Scientist: The target is the mitochondrial 10 kDa heat shock protein: IKFLPLFDRVLVERFTAETVTKGGIMLPEKSQGKVLQATVVAVGPGSVTQKGEIHPVSVKVGEKVLLPEYGGTKVILDDKDYFLFRDADILGKYVE
The starting antibody Fv is: VH: QVQLQQSDAELVKPGASVKISCKASGYTLPVFLMHWVKQKPEQGLEWIGYIAIENGDTKYNEKFKGKATLTADKSSSTAYMQLNSLTSEDSAVYFCKMFPQRYWGQGTTLTVSS VL: DIVMTQSQKFMSTSLGNRVSVTCKASQNILNQLAWFQQKPGQSPKTLIYSASKRASGVPDRFTGSGSGTDFTLTINNVQSEDLAEYFCQQEMMHPETFGGGTKLEIK

This is the structural model for those sequences.
Amino acid sequence: IKFLPLFDRVLVERFTAETVTKGGIMLPEKSQGKVLQATVVAVGPGSVTQKGEIHPVSVKVGEKVLLPEYGGTKVILDDKDYFLFRDADILGKYVE
Amino acid sequence: QVQLQQSDAELVKPGASVKISCKASGYTLPVFLMHWVKQKPEQGLEWIGYIAIENGDTKYNEKFKGKATLTADKSSSTAYMQLNSLTSEDSAVYFCKMFPQRYWGQGTTLTVSS
Amino acid sequence: DIVMTQSQKFMSTSLGNRVSVTCKASQNILNQLAWFQQKPGQSPKTLIYSASKRASGVPDRFTGSGSGTDFTLTINNVQSEDLAEYFCQQEMMHPETFGGGTKLEIK
Repeated sequence: IKFLPLFDRVLVERFTAETVTKGGIMLPEKSQGKVLQATVVAVGPGSVTQKGEIHPVSVKVGEKVLLPEYGGTKVILDDKDYFLFRDADILGKYVE
Repeated sequence: QVQLQQSDAELVKPGASVKISCKASGYTLPVFLMHWVKQKPEQGLEWIGYIAIENGDTKYNEKFKGKATLTADKSSSTAYMQLNSLTSEDSAVYFCKMFPQRYWGQGTTLTVSS
Repeated sequence: DIVMTQSQKFMSTSLGNRVSVTCKASQNILNQLAWFQQKPGQSPKTLIYSASKRASGVPDRFTGSGSGTDFTLTINNVQSEDLAEYFCQQEMMHPETFGGGTKLEIK
């Protein structure tokens, strides 16, 4: 099964929180902080303006971004977690 | 399961060009990057760059600008890497690697020999 | 460029043992570190991404840990099929860069 974001939606892979301490102890899930950094893994075609024009999303696949503290829809593909955001809700991207 | 099938080994003369292919199948995310990696025995691995299959956007390692040209055919899910002006330093195994579904191709051996 | 260093070029162990392969980055790469396995005559196989997440189909005896600059791949209960070379790869910045590899022998 294939997944494509619609409109101005952006699919991301979050940077993961540490699950094991340096001493090898497994951290409980609730103690793992929410990481707001992510990598873009898929983008929709963009939003449609009132004039019928396509306004493309602001990010590209492979770019690293900063996410809001809340929001996003979890999407599970091949037992891996991804998160879907609207383009406008992404706070920024890191440039090299 | 994702599979990346690369084209066969090449034996070529110095100064020639070669075009290596990588065909993707079985992926869940049809908007992906195809990375290319050079591996030489004893010298390790080097990242060449990537191409976005959806729209052809590329990013290159500065070291390989002018040496490598990345293209893609979205309809066949195939990425290509052309290597120009070949010398013995280009003899290596070249891999494609998909992102975000981090699968690797089987490698294509390039031998540049007079 | 970010230099990735695997200080152990060779390691030797026995079946059932635990081994740890280390990788150091020359600057902070957060958790953007992958580990992959390469066996002669086979495609490389990604084991770990984001420092600690196992790729699909990878046995849970493979674990990844670390963040920032110091990373470890741990193989518990080493099996004969684990004879391979292991590489780290940083995915934080372009150009992406690789460790020099660690060859694991099983006696």
How does it sit?

Colleague: Structures and binding outcomes here are all computed, not measured. Numbering runs sequentially along each chain. VH CDR-H1 lies along the target's N-terminal residues, CDR-H3 covers its strand residues T39 and V41, and VL CDR-L1 gathers around its F15. Salt bridges reach the target's E13 and K60.

Scientist: What about a candidate with VH T28I and VL Y49S? T28 hydrogen-bonds to the target's F3 backbone and D78 and touches L77. Y49, in the framework, lies against the target's E13 and K80.

Colleague: It ranks far worse, and no reliable pose emerges. Isoleucine lacks the hydroxyl and serine lacks the ring, so either swap could be responsible.

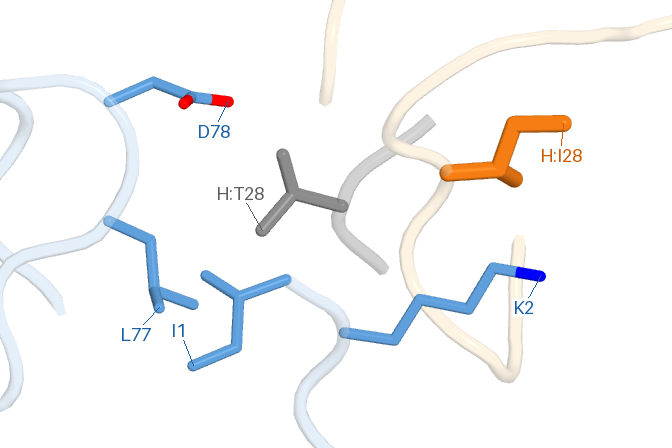
VH T28I overlaid on the starting pose near target I1, K2, L77 and D78, with the old side chain gray, the new one orange and target residues blue. Only one of the repeated predictions is pictured each time, with dashes for its possible hydrogen bonds; a bond that most other predictions lack is treated as absent in the text.

Scientist: And VH L33E with VL Q32N? L33 touches the target's V61, while Q32 touches F15 and hydrogen-bonds to K64.

Colleague: Predicted binding is much weaker, again without a dependable pose. A charge beside valine may be costly, or the shorter amide may fall short. The pair doesn't separate these possibilities.

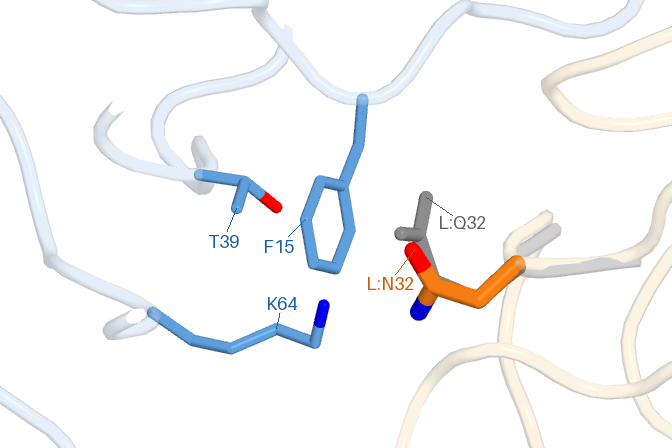
VL Q32N overlaid on the starting pose near target F15, T39 and K64.

Scientist: VL L30 rests against the target's F15. What does L30F do?

Colleague: It ranks better and becomes the current lead. Phenylalanine keeps F15 and also reaches the target's Q37, so the broader ring probably covers more of this surface.

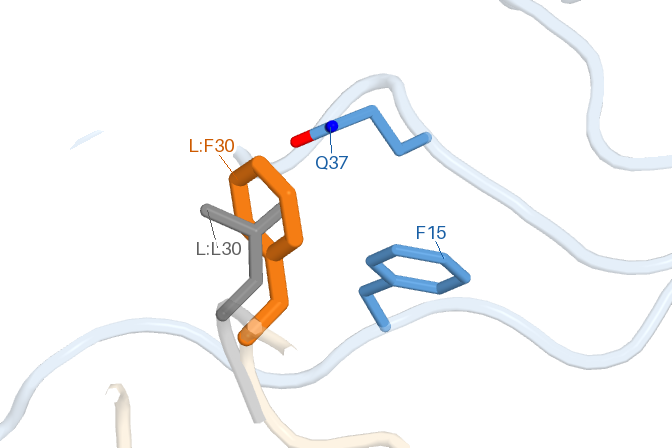
VL L30F with target F15 and Q37.

Scientist: How about VH F99W, where phenylalanine covers the target's T39, V41 and V61?

Colleague: That comes out behind in the prediction. Tryptophan retains T39 and V41 but trades V61 for G62. The larger ring may fit this valine patch less snugly.

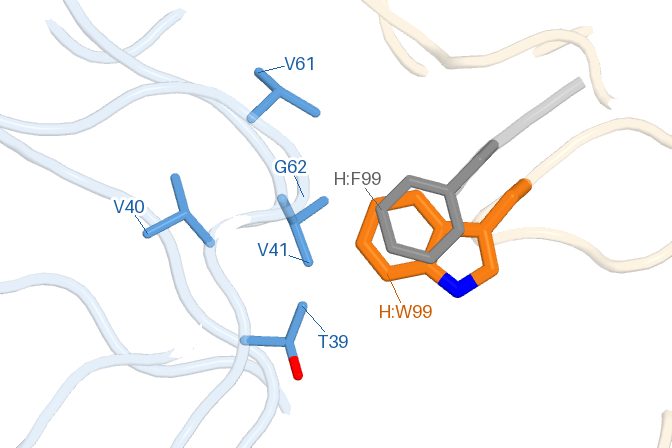
VH F99W with target T39, V40, V41, V61 and G62.

Scientist: Take VL N31A and Q32V together. Both original residues touch the target's F15. N31 hydrogen-bonds to T16, and Q32 now to T39 and K64.

Colleague: The pair is expected to enhance affinity, and both swaps join the current lead. Those hydrogen bonds disappear, but both residues still touch F15. VL S50 gains contact with F15 as VL M92 loses it, VL K53 bonds to the target's R14 backbone, and VH V31 meets its A42. Small nonpolar neighbors may suit F15, though neither swap can take the credit alone.

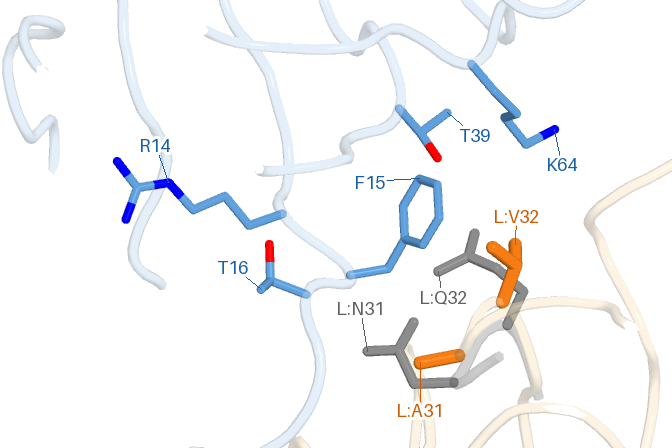
VL N31A and Q32V with target R14, F15, T16, T39 and K64.

Scientist: In CDR-H1, VH Y27 leans on the target's K2. What happens with Y27E?

Colleague: It ranks far worse. Glutamate only grazes the target's I1, with no salt bridge to K2. VH T28 loses its bonds to F3 and D78, and VH L29 leaves F3, which suggests that tyrosine helps seat the loop.

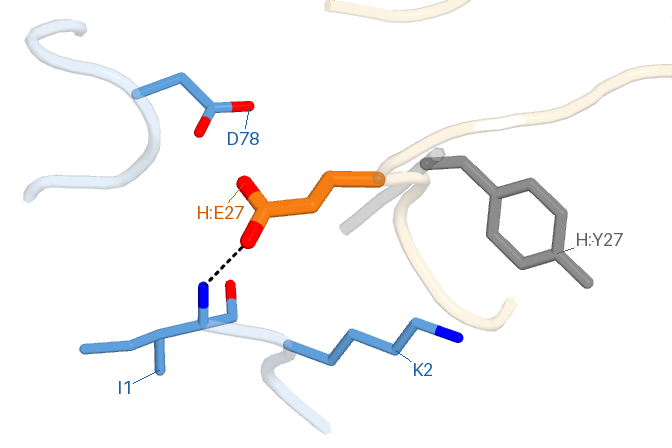
VH Y27E with target I1, K2 and D78.

Scientist: And VH T28E? Threonine has that backbone bond to the target's F3 and a hydrogen bond to D78.

Colleague: It is expected to hurt. The F3 bond survives, and glutamate bonds to D78's backbone. VH Q101 loses D78 while VH Y103 and VL S56 pick it up. Placing an acid beside an acid may be the cost.

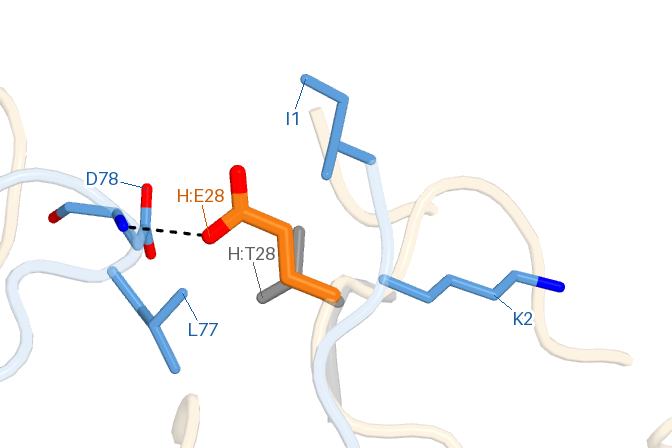
VH T28E with target I1, K2, L77 and D78.

Scientist: What if VH Y27, the residue against the target's K2, is swapped as Y27P?

Colleague: Predicted binding is weaker. Proline makes no lasting contact, and the backbone bond between VH T28 and the target's F3 is lost. Removing the aromatic ring or constraining the backbone could each unsettle the loop.

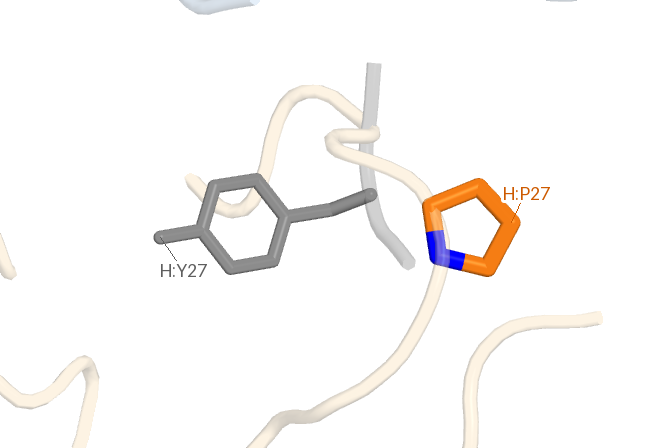
VH Y27P, with the earlier binder overlaid on the new pose and no target residue near enough to draw.

Scientist: In CDR-L3, VL H94 packs against the target's E96 and hydrogen-bonds to it through backbone and side chain. How does H94L fare?

Colleague: It comes out far behind in the prediction. Only the backbone bond remains. Leucine cannot donate a side-chain hydrogen bond, so it is probably a poor partner for that acidic end of the target.

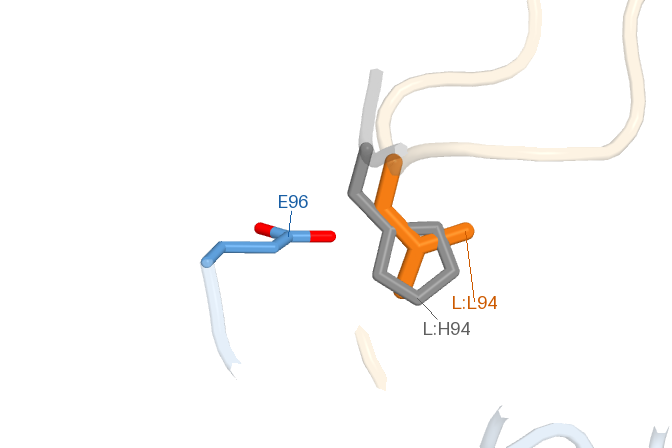
VL H94L with target E96.

Scientist: Consider VH D57T with VL F30Y. D57 forms a salt bridge with the target's K60, and F30 touches F15 and Q37.

Colleague: Together they are expected to reduce affinity sharply. Threonine scarcely reaches K60, tyrosine keeps F15 but loses Q37, and several CDR-H1 contacts disappear. The missing salt bridge is a plausible cause, but the added hydroxyl could also matter.

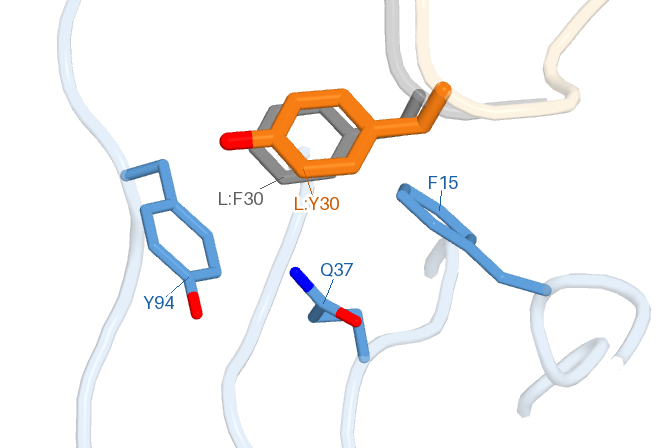
VL F30Y with target F15, Q37 and Y94.

Scientist: VL S56 in CDR-L2 hydrogen-bonds to the target's D78 backbone. What about S56R?

Colleague: It ranks about the same, so the current lead keeps serine. Arginine forms salt bridges with the target's D78 and D79, while VH T28 loses its bond to D78. That loss, or the cost of ordering a long side chain, may cancel the gain.

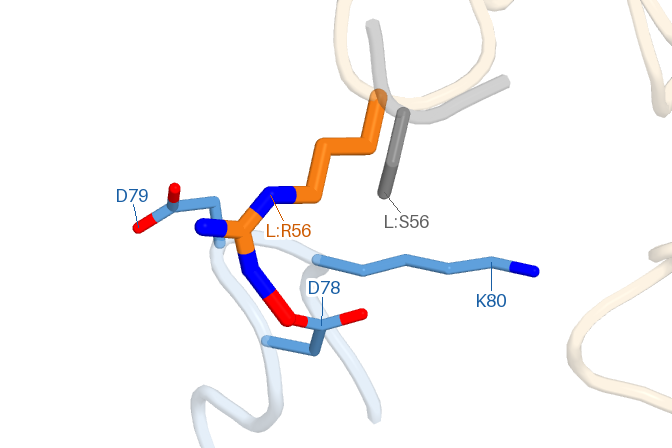
VL S56R with target D78, D79 and K80.

Scientist: And VH P100R, where proline sits on the target's V41?

Colleague: That ranks far worse, with no trustworthy pose to inspect. A long, charged side chain presumably fits poorly over valine, and proline may also help shape CDR-H3.

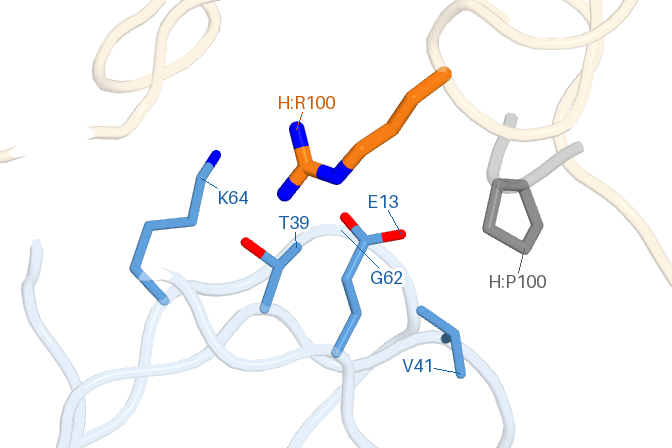
VH P100R overlaid on the earlier pose near target E13, T39, V41, G62 and K64.

Scientist: VH R102 makes a salt bridge with the target's E13. What does R102K do?

Colleague: Predicted binding is far weaker. Lysine keeps the charge but holds no stable contact with the target. The bridge likely depends on arginine's reach and its flat group of hydrogen-bond donors.

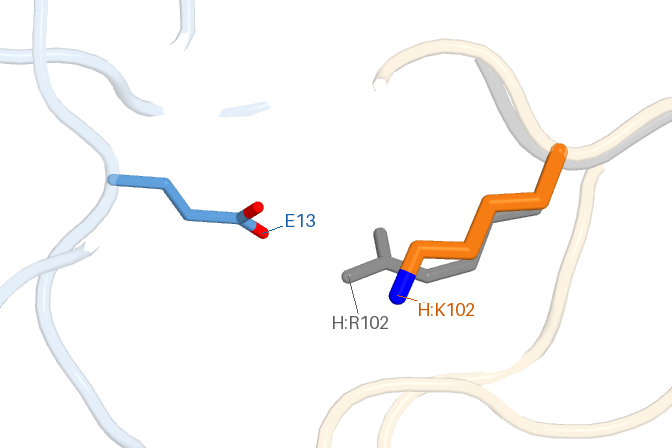
VH R102K with target E13.

Scientist: How about VL Y49W plus R54E? Y49 touches the target's E13 and K80, while R54 has no consistent contact.

Colleague: This candidate ranks worse. Tryptophan touches the same residues, and glutamate finds no partner. The contacts don't explain the drop or show which swap causes it.

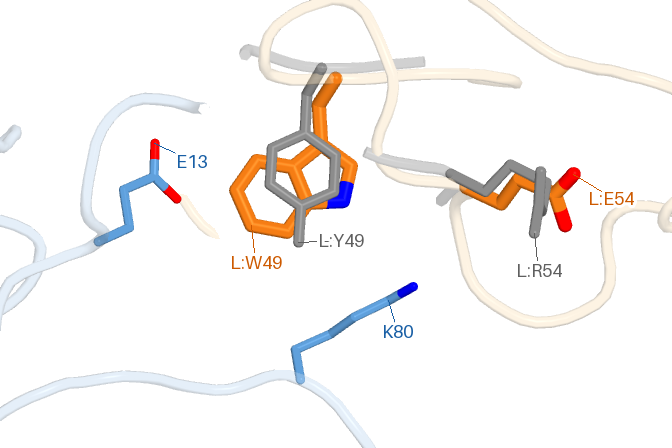
VL Y49W and R54E with target E13 and K80.

Scientist: VH V31 touches the target's A42. What about V31Q?

Colleague: It is expected to help and is carried into the current lead. Glutamine keeps A42 and adds a hydrogen bond to the target's V43 backbone, although VH F99 loses V61. The longer polar side chain apparently reaches a backbone group that valine cannot bond with.

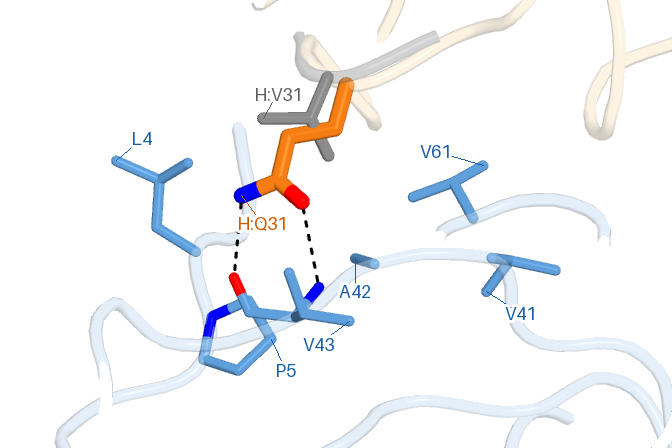
VH V31Q with target L4, P5, V41, A42, V43 and V61.

Scientist: And VH Y27W, changing the ring that lies against the target's K2?

Colleague: It comes out far behind in the prediction. Tryptophan still touches K2, so the contacts leave this unexplained. With glutamate and proline also behind, the preference seems specific to tyrosine among the residues tried.

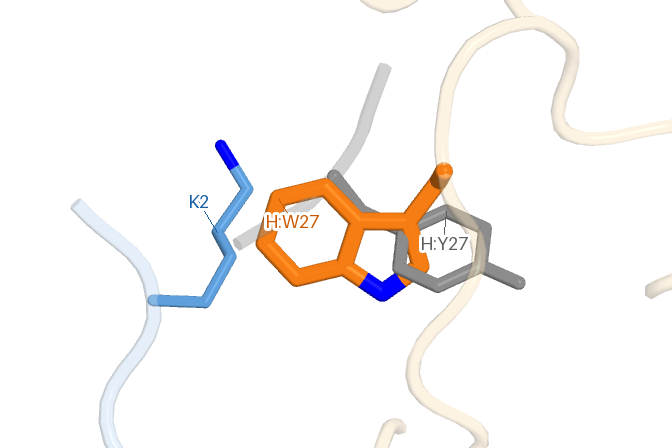
VH Y27W beside target K2, with the earlier binder overlaid on the new pose.

Scientist: Which design is best overall?

Colleague: The one carrying VH V31Q and VL L30F, N31A and Q32V. It ranks far better than the start and has a confidently predicted interface: VH: QVQLQQSDAELVKPGASVKISCKASGYTLPQFLMHWVKQKPEQGLEWIGYIAIENGDTKYNEKFKGKATLTADKSSSTAYMQLNSLTSEDSAVYFCKMFPQRYWGQGTTLTVSS VL: DIVMTQSQKFMSTSLGNRVSVTCKASQNIFAVLAWFQQKPGQSPKTLIYSASKRASGVPDRFTGSGSGTDFTLTINNVQSEDLAEYFCQQEMMHPETFGGGTKLEIK

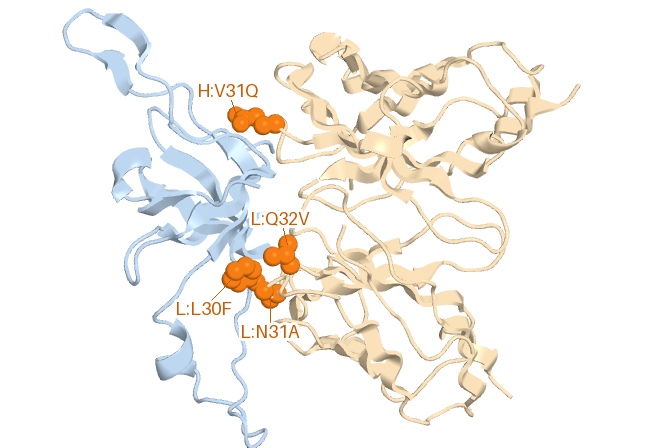
The final complex, with the target pale blue, the binder pale orange and side chains that differ from the start as orange spheres.

Scientist: So what does this target want from a binder?

Colleague: The predictions favor nonpolar cover for the target's F15, with phenylalanine at VL 30 and the alanine and valine pair at VL 31 and 32. Over its T39 and V41, they favor VH F99 and P100. Along its N-terminus they favor VH Y27 and T28, and beside its V43 backbone, glutamine at VH 31.

The target's charged residues appear to want particular partners: arginine at VH 102 for E13, histidine at VL 94 for E96, and possibly aspartate at VH 57 for K60, although that one changes only within a pair.

The predictions argue against tryptophan at VH 27 or 99, glutamate at VH 27 or 28, proline at VH 27 and arginine at VH 100. They also caution against assuming that lysine can replace arginine, or that extra salt bridges, like those from VL 56, will strengthen predicted binding.